# Substitutions in a nanobody against an E. coli tyrosine recombinase

The target was a tyrosine-type recombinase/integrase from Escherichia coli.

Target sequence: RAKKVVPDLQLSFEHIARRWHASNKQWAQSHSDKVLKSLETHVFPFIGNRDITTLSTPDLLIPVRAAEVKQIYEIASRLQQRISAVMSYAVQSGIIRYNPAL

Starting nanobody: QVQLVESGGGLVQPGGSLRLSCAASGSISKYFIYGWYRQAPGKQRELVAHIYGNGYTDYADSVKGRFTISRDNAKNTVYLQMNSLKPEDTAVYYCNERPGGGGEYYDRYRGAYDSWGQGTQVTVSS

All structures and binding changes described here were computed predictions, not laboratory measurements.

## 1. G102P/Y105L

Both substitutions were in the nanobody's CDR3, where G102 grazed target F46 and Y105 grazed target N49. Modeling suggested that the pair greatly loosened binding compared with the starting sequence, which remained the working design.

The mutant had no reliable pose to inspect. Proline restricts a backbone that glycine leaves flexible, so the loop may have lost a shape it needed, but removing the tyrosine could have mattered as much.

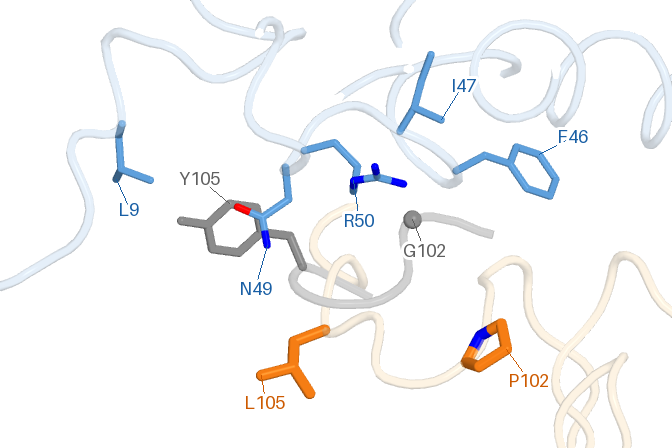
G102P/Y105L laid onto the starting pose, with old side chains in gray, new ones in orange, and target L9, F46, I47, N49 and R50 in blue. These views use one predicted model apiece and draw its polar contacts as dashes; the text follows the consensus of the predictions, so the two can differ.

## 2. P99R

P99 in CDR3 rested against target P45 and F46. For the P99R mutant, predicted binding deteriorated sharply, and the proline stayed.

No dependable complex emerged. A compact, nonpolar proline suits a surface made of proline and phenylalanine, whereas a long, charged arginine was probably hard to accommodate there. The loop may also have missed the proline's rigidity.

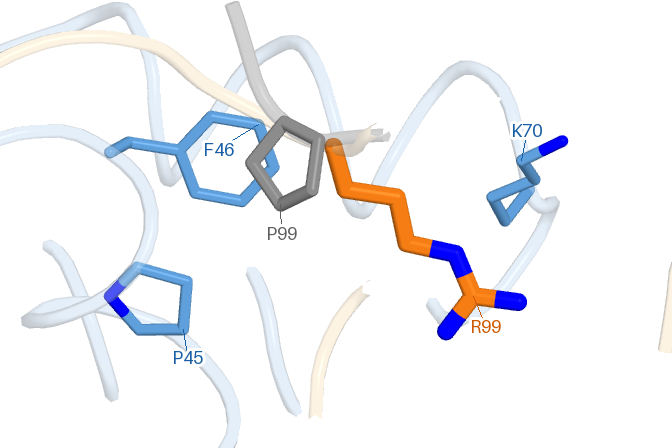
P99R overlaid on the starting pose, with target P45, F46 and K70.

## 3. S27R/G102D

S27 in CDR1 made only glancing contact with target K70, as G102 in CDR3 did with target F46. Predicted affinity increased following S27R/G102D, and this mutant became the working design.

Neither new side chain made much contact: R27 brushed target V69 and K70, and D102 brushed target R1 and A2. In this design, however, CDR2 and part of CDR3 lay against the target's N-terminal stretch. An aspartate may have suited that basic segment, although the gain could not be assigned to either substitution alone.

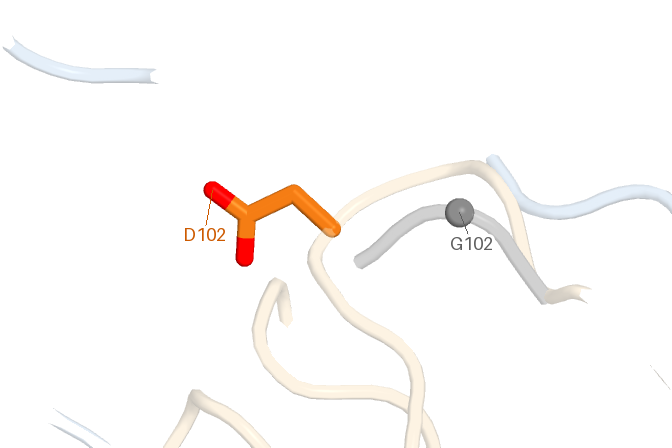
G102D, with the old binder laid onto the new pose and no target residue near enough to draw.

## 4. Y31F

Y31 in CDR1 lay against I62 and R65 on a target helix. Modeling indicated that Y31F bound much more loosely than the working design, so it was dropped.

The mutant could not be placed with confidence. Phenylalanine lacks only the hydroxyl, which suggests that this group mattered, but no hydrogen bond from Y31 to the target had been identified. The contacts did not explain so large a loss.

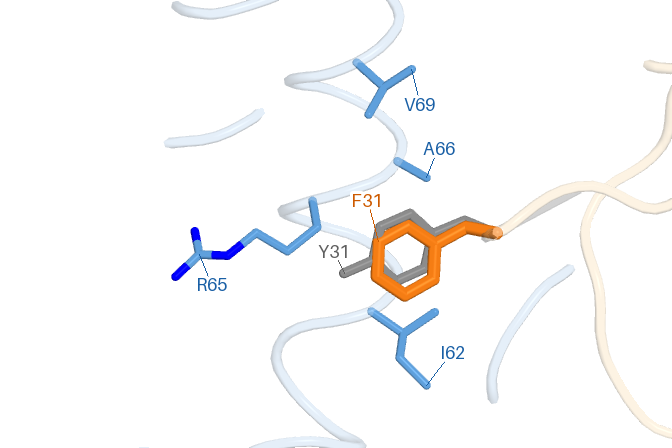
Y31F superimposed on the working design's pose, beside target I62, R65, A66 and V69.

## 5. Y56R/R108G

Y56 in CDR2 leaned on target R1, while R108 in CDR3 formed a salt bridge with target E14 and sat near the like-charged target R18. For Y56R/R108G, binding was predicted to deteriorate greatly, and neither substitution was kept.

R56 found no lasting contact, and G108 only skimmed target N49. Binder Y31 gained contact with target V69, but binder Y52 and E104 came away from target A2 and V5, and binder Y105 lost its backbone hydrogen bond to target K3. Repulsion between R56 and target R1 and the loss of the salt bridge were both plausible causes.

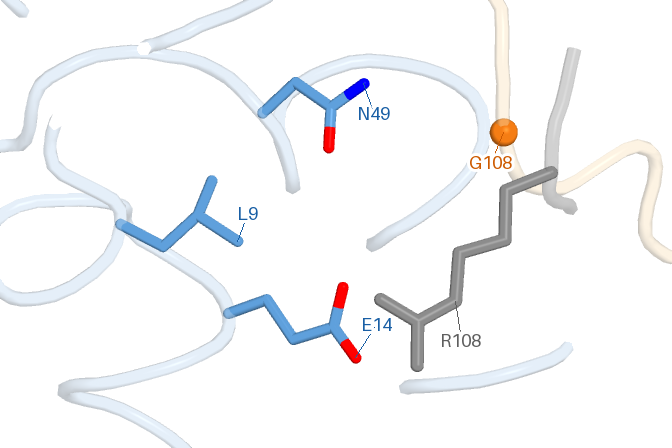
R108G shown with target L9, E14 and N49.

## 6. Y105S/R108E

In the working design's CDR3, Y105 hydrogen-bonded backbone to backbone with target K3 and V5 and lay against target K3 and K4. Binder R108 paired with target E14. Computed affinity fell steeply following Y105S/R108E, leaving the working design unchanged.

There was no trustworthy pose. Glutamate at 108 might have complemented target R18, but it would also have faced the negative charge of target E14. Serine at 105 could still make backbone bonds in principle, though it offered far less packing surface.

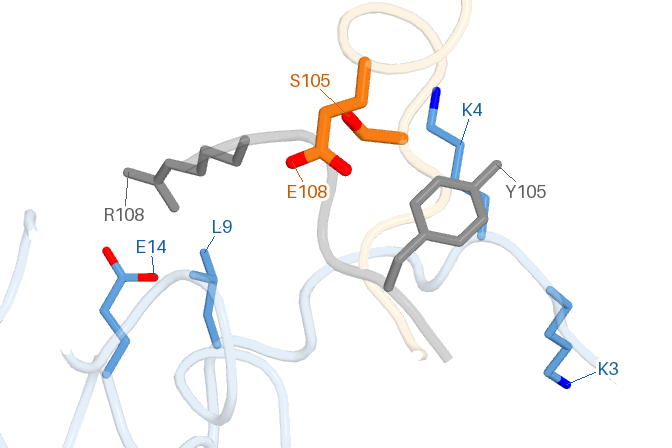
Y105S/R108E laid onto the working design's pose, with target K3, K4, L9 and E14.

## 7. Y52F

Y52 in CDR2 sat against target A2. The calculation suggested that Y52F loosened binding severely relative to the working design, so the tyrosine was retained.

No convincing binding mode was found. As at binder position 31, deleting a hydroxyl was costly for reasons the target contacts did not reveal. It may have helped organize the nanobody's own loops.

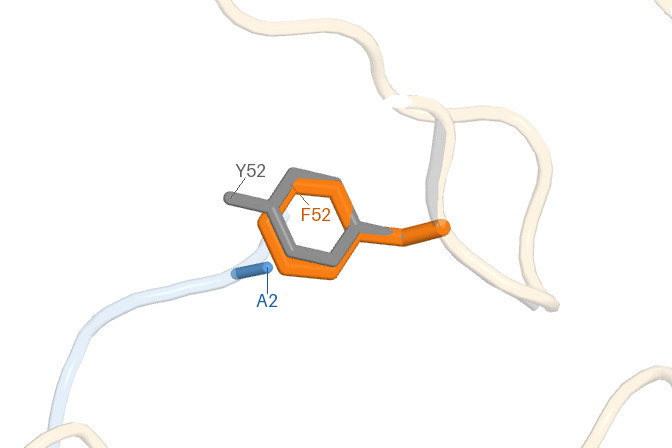
Y52F overlaid on the working design's pose, next to target A2.

## 8. Y31I

This mutant put isoleucine in place of the CDR1 tyrosine that contacted target I62 and R65. For Y31I, expected binding was far poorer than for the working design, and it was discarded.

Its position on the target was uncertain. With neither an aromatic nor a branched nonpolar replacement tolerated, hydrophobicity alone seemed insufficient. The site may need tyrosine's combination of a flat ring and a polar tip.

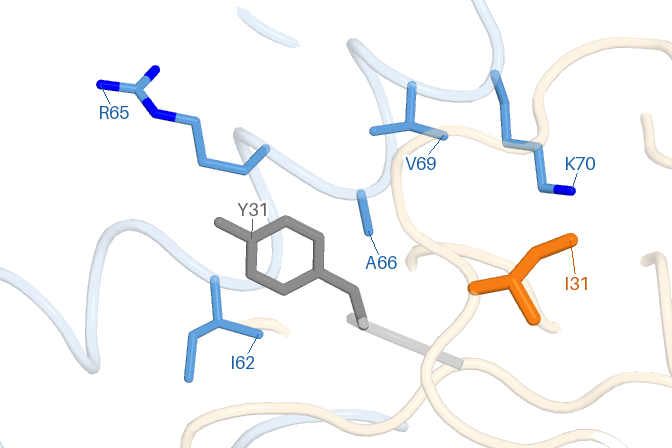
Y31I placed on the working design's pose, among target I62, R65, A66, V69 and K70.

## 9. F32H/Y56F

F32 in CDR1 nestled among target F46, A66 and K70, and Y56 in CDR2 touched target R1. Predicted affinity dropped far below that of the working design following F32H/Y56F, and both changes were left behind.

The complex was too uncertain to interpret. Histidine is smaller and more polar than phenylalanine and probably fitted this largely nonpolar patch poorly, though the hydroxyl lost at position 56 could also have contributed.

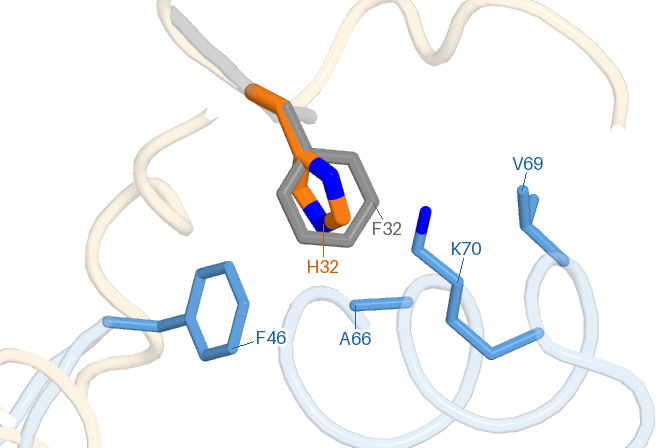
F32H laid onto the working design's pose, with target F46, A66, V69 and K70.

## 10. G103S

G103 in CDR3 shared a backbone hydrogen bond with target K3. The modeled complex suggested that G103S loosened binding, so the working design kept its glycine.

The pose shifted, and S103 held no stable contact. Binder Y105 traded its backbone bond with target K3 for a hydrogen bond to target E14 and packing against target G48 and N49. Binder Y52 and E104 also lost target A2 and V5. Glycine may have allowed a backbone shape that aligned the loop with the target's N-terminal stretch, and the new contacts apparently did not compensate.

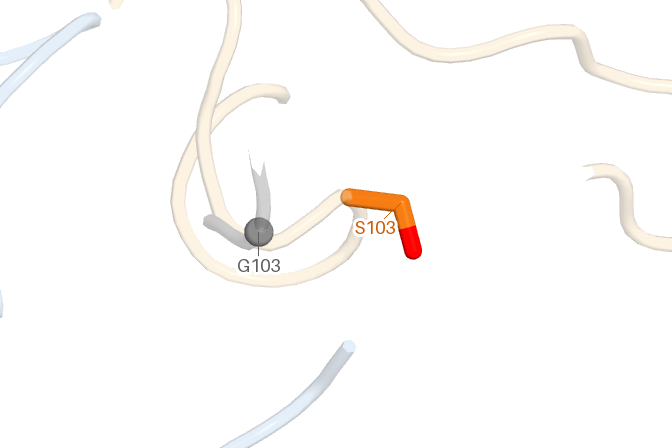
G103S, with the previous binder superimposed on the new pose and no target residue within drawing range.

## 11. F32Y/D102S

Here the substitutions fell on CDR1's F32, seated against target F46, A66 and K70, and CDR3's D102, at the fringe of target R1 and A2. For F32Y/D102S, predicted binding worsened dramatically, and the working design stood.

No reliable pose was obtained. Tyrosine, like histidine, would bring a polar group into the patch around position 32, which may be unfavorable. Both replacements came with a second change, however, and here losing the negative charge at 102 could have mattered.

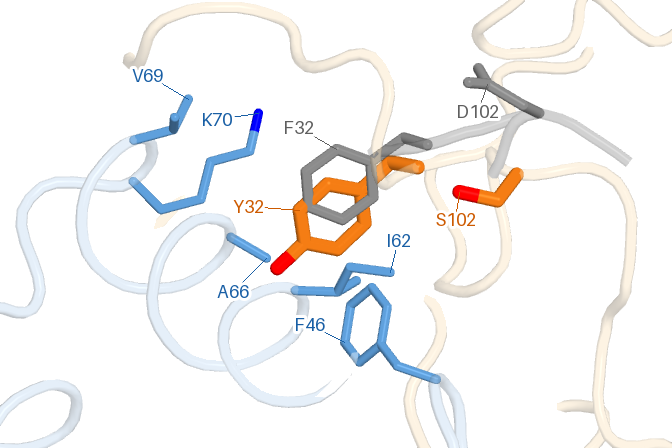
F32Y/D102S shown with target F46, I62, A66, V69 and K70.

## 12. D102G/E104P

Within CDR3, D102 lightly touched target R1 and A2, and E104 rested on target V5. With the working design as reference, computed affinity decreased following D102G/E104P, so the pair was not adopted.

Neither new residue kept a consistent contact, and the nanobody shifted. Binder Y52 and Y56 left target A2 and R1, and binder Y105 lost its backbone bond to target K3. Either a stiffer loop or the removal of acidic side chains could have released that basic segment.

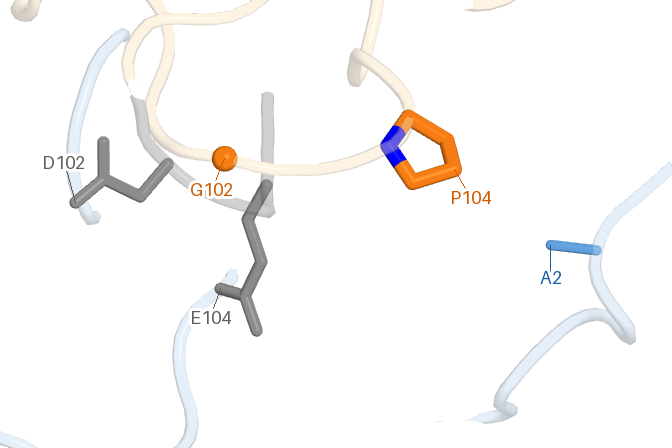
D102G/E104P, with the old binder laid onto the new pose near target A2.

## 13. E104R

This substitution reversed the charge of the CDR3 glutamate that lay against target V5. The modeled complex suggested that E104R tightened binding, and it joined S27R/G102D in the working design.

R104 lay against target R50 despite their like charges. Binder R27 and Y31 both gained packing against target V69, while binder Y105 lost its backbone bond and packing with target K3. Arginines can stack through their flat guanidinium groups, so the new contact may have been useful, or the benefit may have come from better seating of CDR1.

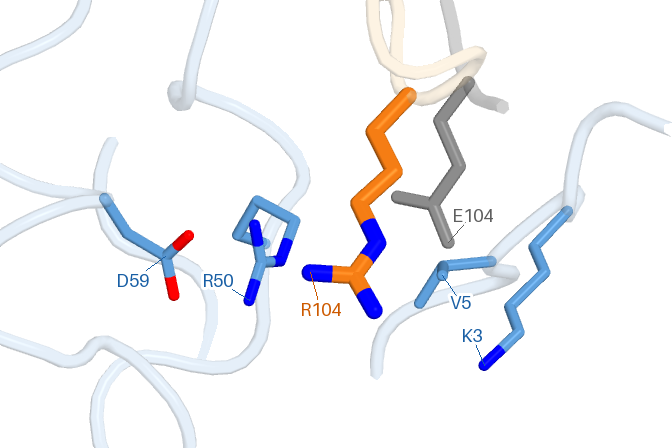
E104R shown with target K3, V5, R50 and D59.

## 14. Y113S

Y113 in CDR3 hydrogen-bonded to target H42 and fitted against target H42, F46 and K70. For Y113S, binding was expected to deteriorate greatly compared with the new working design, and the tyrosine stayed.

The mutant had no well-defined pose. Serine retains a hydroxyl but is probably too short to reach the same partner, and it has no ring to cover target F46.

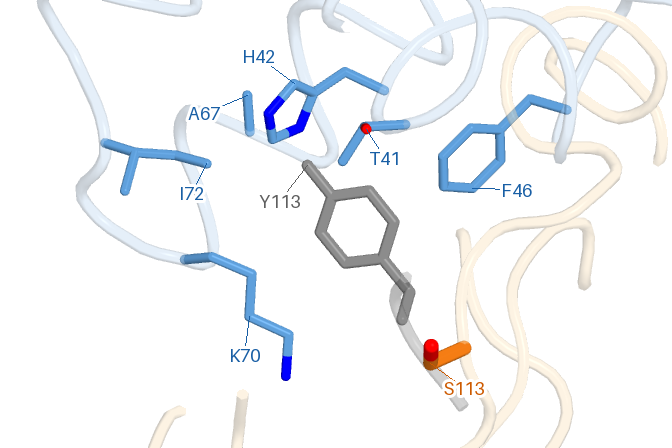
Y113S overlaid on the working design's pose, with target T41, H42, F46, A67, K70 and I72.

## 15. Y56T/E97F

Y56 in CDR2 contacted target R1, and E97 in CDR3 formed a salt bridge with target K70. Predicted affinity decreased sharply following Y56T/E97F, so the working design kept both residues.

The nanobody could not be positioned reliably. Phenylalanine would deprive target K70 of its charge partner and add bulk, a likely source of trouble, although its effect was not separated from that of the smaller residue at 56.

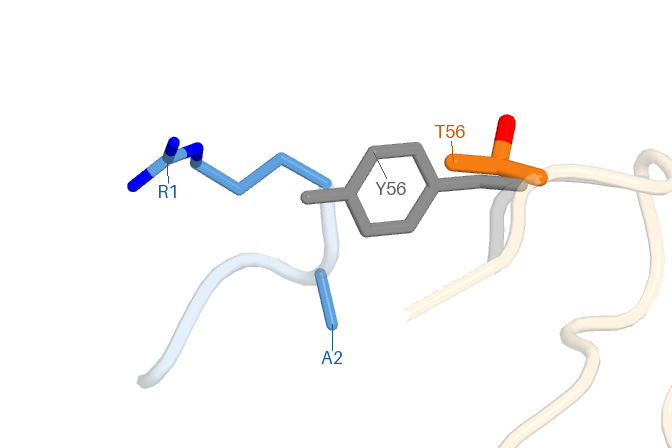
Y56T laid onto the working design's pose, beside target R1 and A2.

## 16. R27H

R27 in CDR1 now lay against target V69. The modeled complex pointed to much looser binding for R27H than for the working design, and the arginine was kept.

H27 only grazed target V69. Arginine's long side chain may have reached that valine better than histidine or the original serine could, but this small contact change did not fully account for the size of the loss.

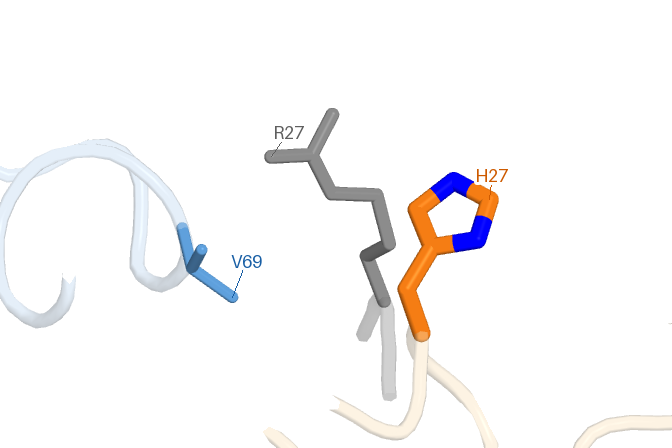
R27H shown next to target V69.

## 17. Y56N/R104E

Y56 in CDR2 rested on target R1, and R104 in CDR3 on target R50. For Y56N/R104E, predicted binding deteriorated, and the working design was retained.

Neither N56 nor E104 held a persistent contact. In particular, the restored glutamate formed no salt bridge with target R50, despite the opposite charges. This agreed with the earlier preference for arginine at 104, although losing the ring at 56 may have contributed.

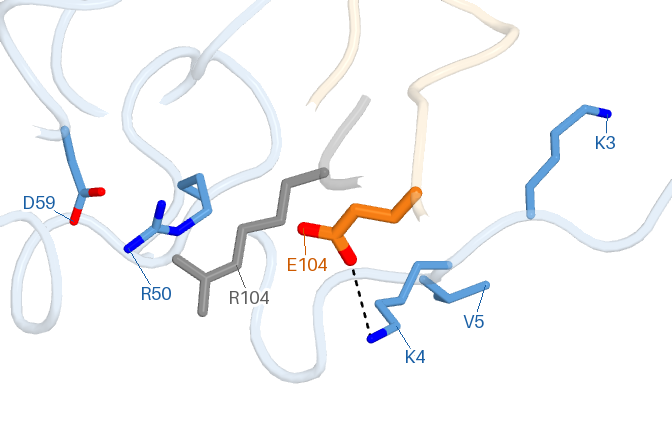
R104E shown with target K3, K4, V5, R50 and D59.

## What the predictions favor for this target

The best design was S27R/G102D/E104R. It was predicted to bind far better than the starting nanobody, with moderate confidence in its modeled interface.

Final sequence: QVQLVESGGGLVQPGGSLRLSCAASGRISKYFIYGWYRQAPGKQRELVAHIYGNGYTDYADSVKGRFTISRDNAKNTVYLQMNSLKPEDTAVYYCNERPGGDGRYYDRYRGAYDSWGQGTQVTVSS

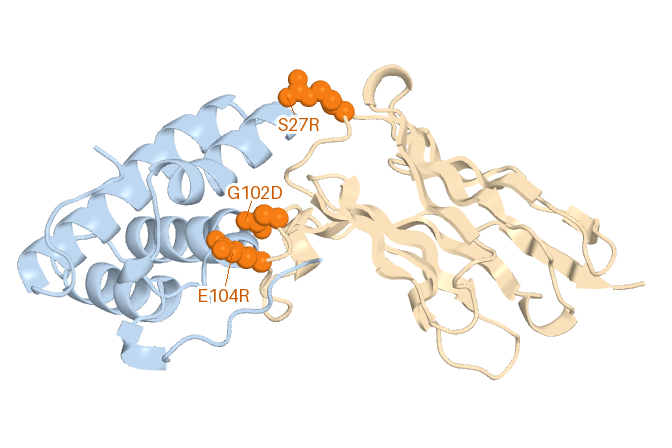
The whole final complex, with the target in pale blue, the binder in pale orange, and the side chains changed by S27R/G102D/E104R as orange spheres.

The predictions favor a binder that covers target P45, F46 and the helix from I62 to K70 with ring-shaped side chains. Single substitutions supported tyrosine at binder position 31, proline at 99 and tyrosine at 113, which also hydrogen-bonded to target H42. Phenylalanine at 32 and glutamate at 97, the partner of target K70, looked important too, but were changed only in pairs.

Around that core, the models favor arginine at binder position 27 beside target V69, arginine at 104 beside target R50, tyrosine at 52 against target A2, and glycine at 103. Binder Y56 and D102 were never tested alone. Binder Y106 and Y109 both hydrogen-bonded to target E14 and covered target F44 and P45 in the final model, but neither was substituted.

The predictions argue against removing the hydroxyls of binder Y31 or Y52, shrinking Y113 or putting arginine at 99. More tentatively, they disfavor polar rings at 32, replacement of R108 and new prolines in the middle of CDR3. Charge matching alone was a poor guide, since the best design placed binder D102, R104 and R108 near the like charges of target D59, R50 and R18, respectively.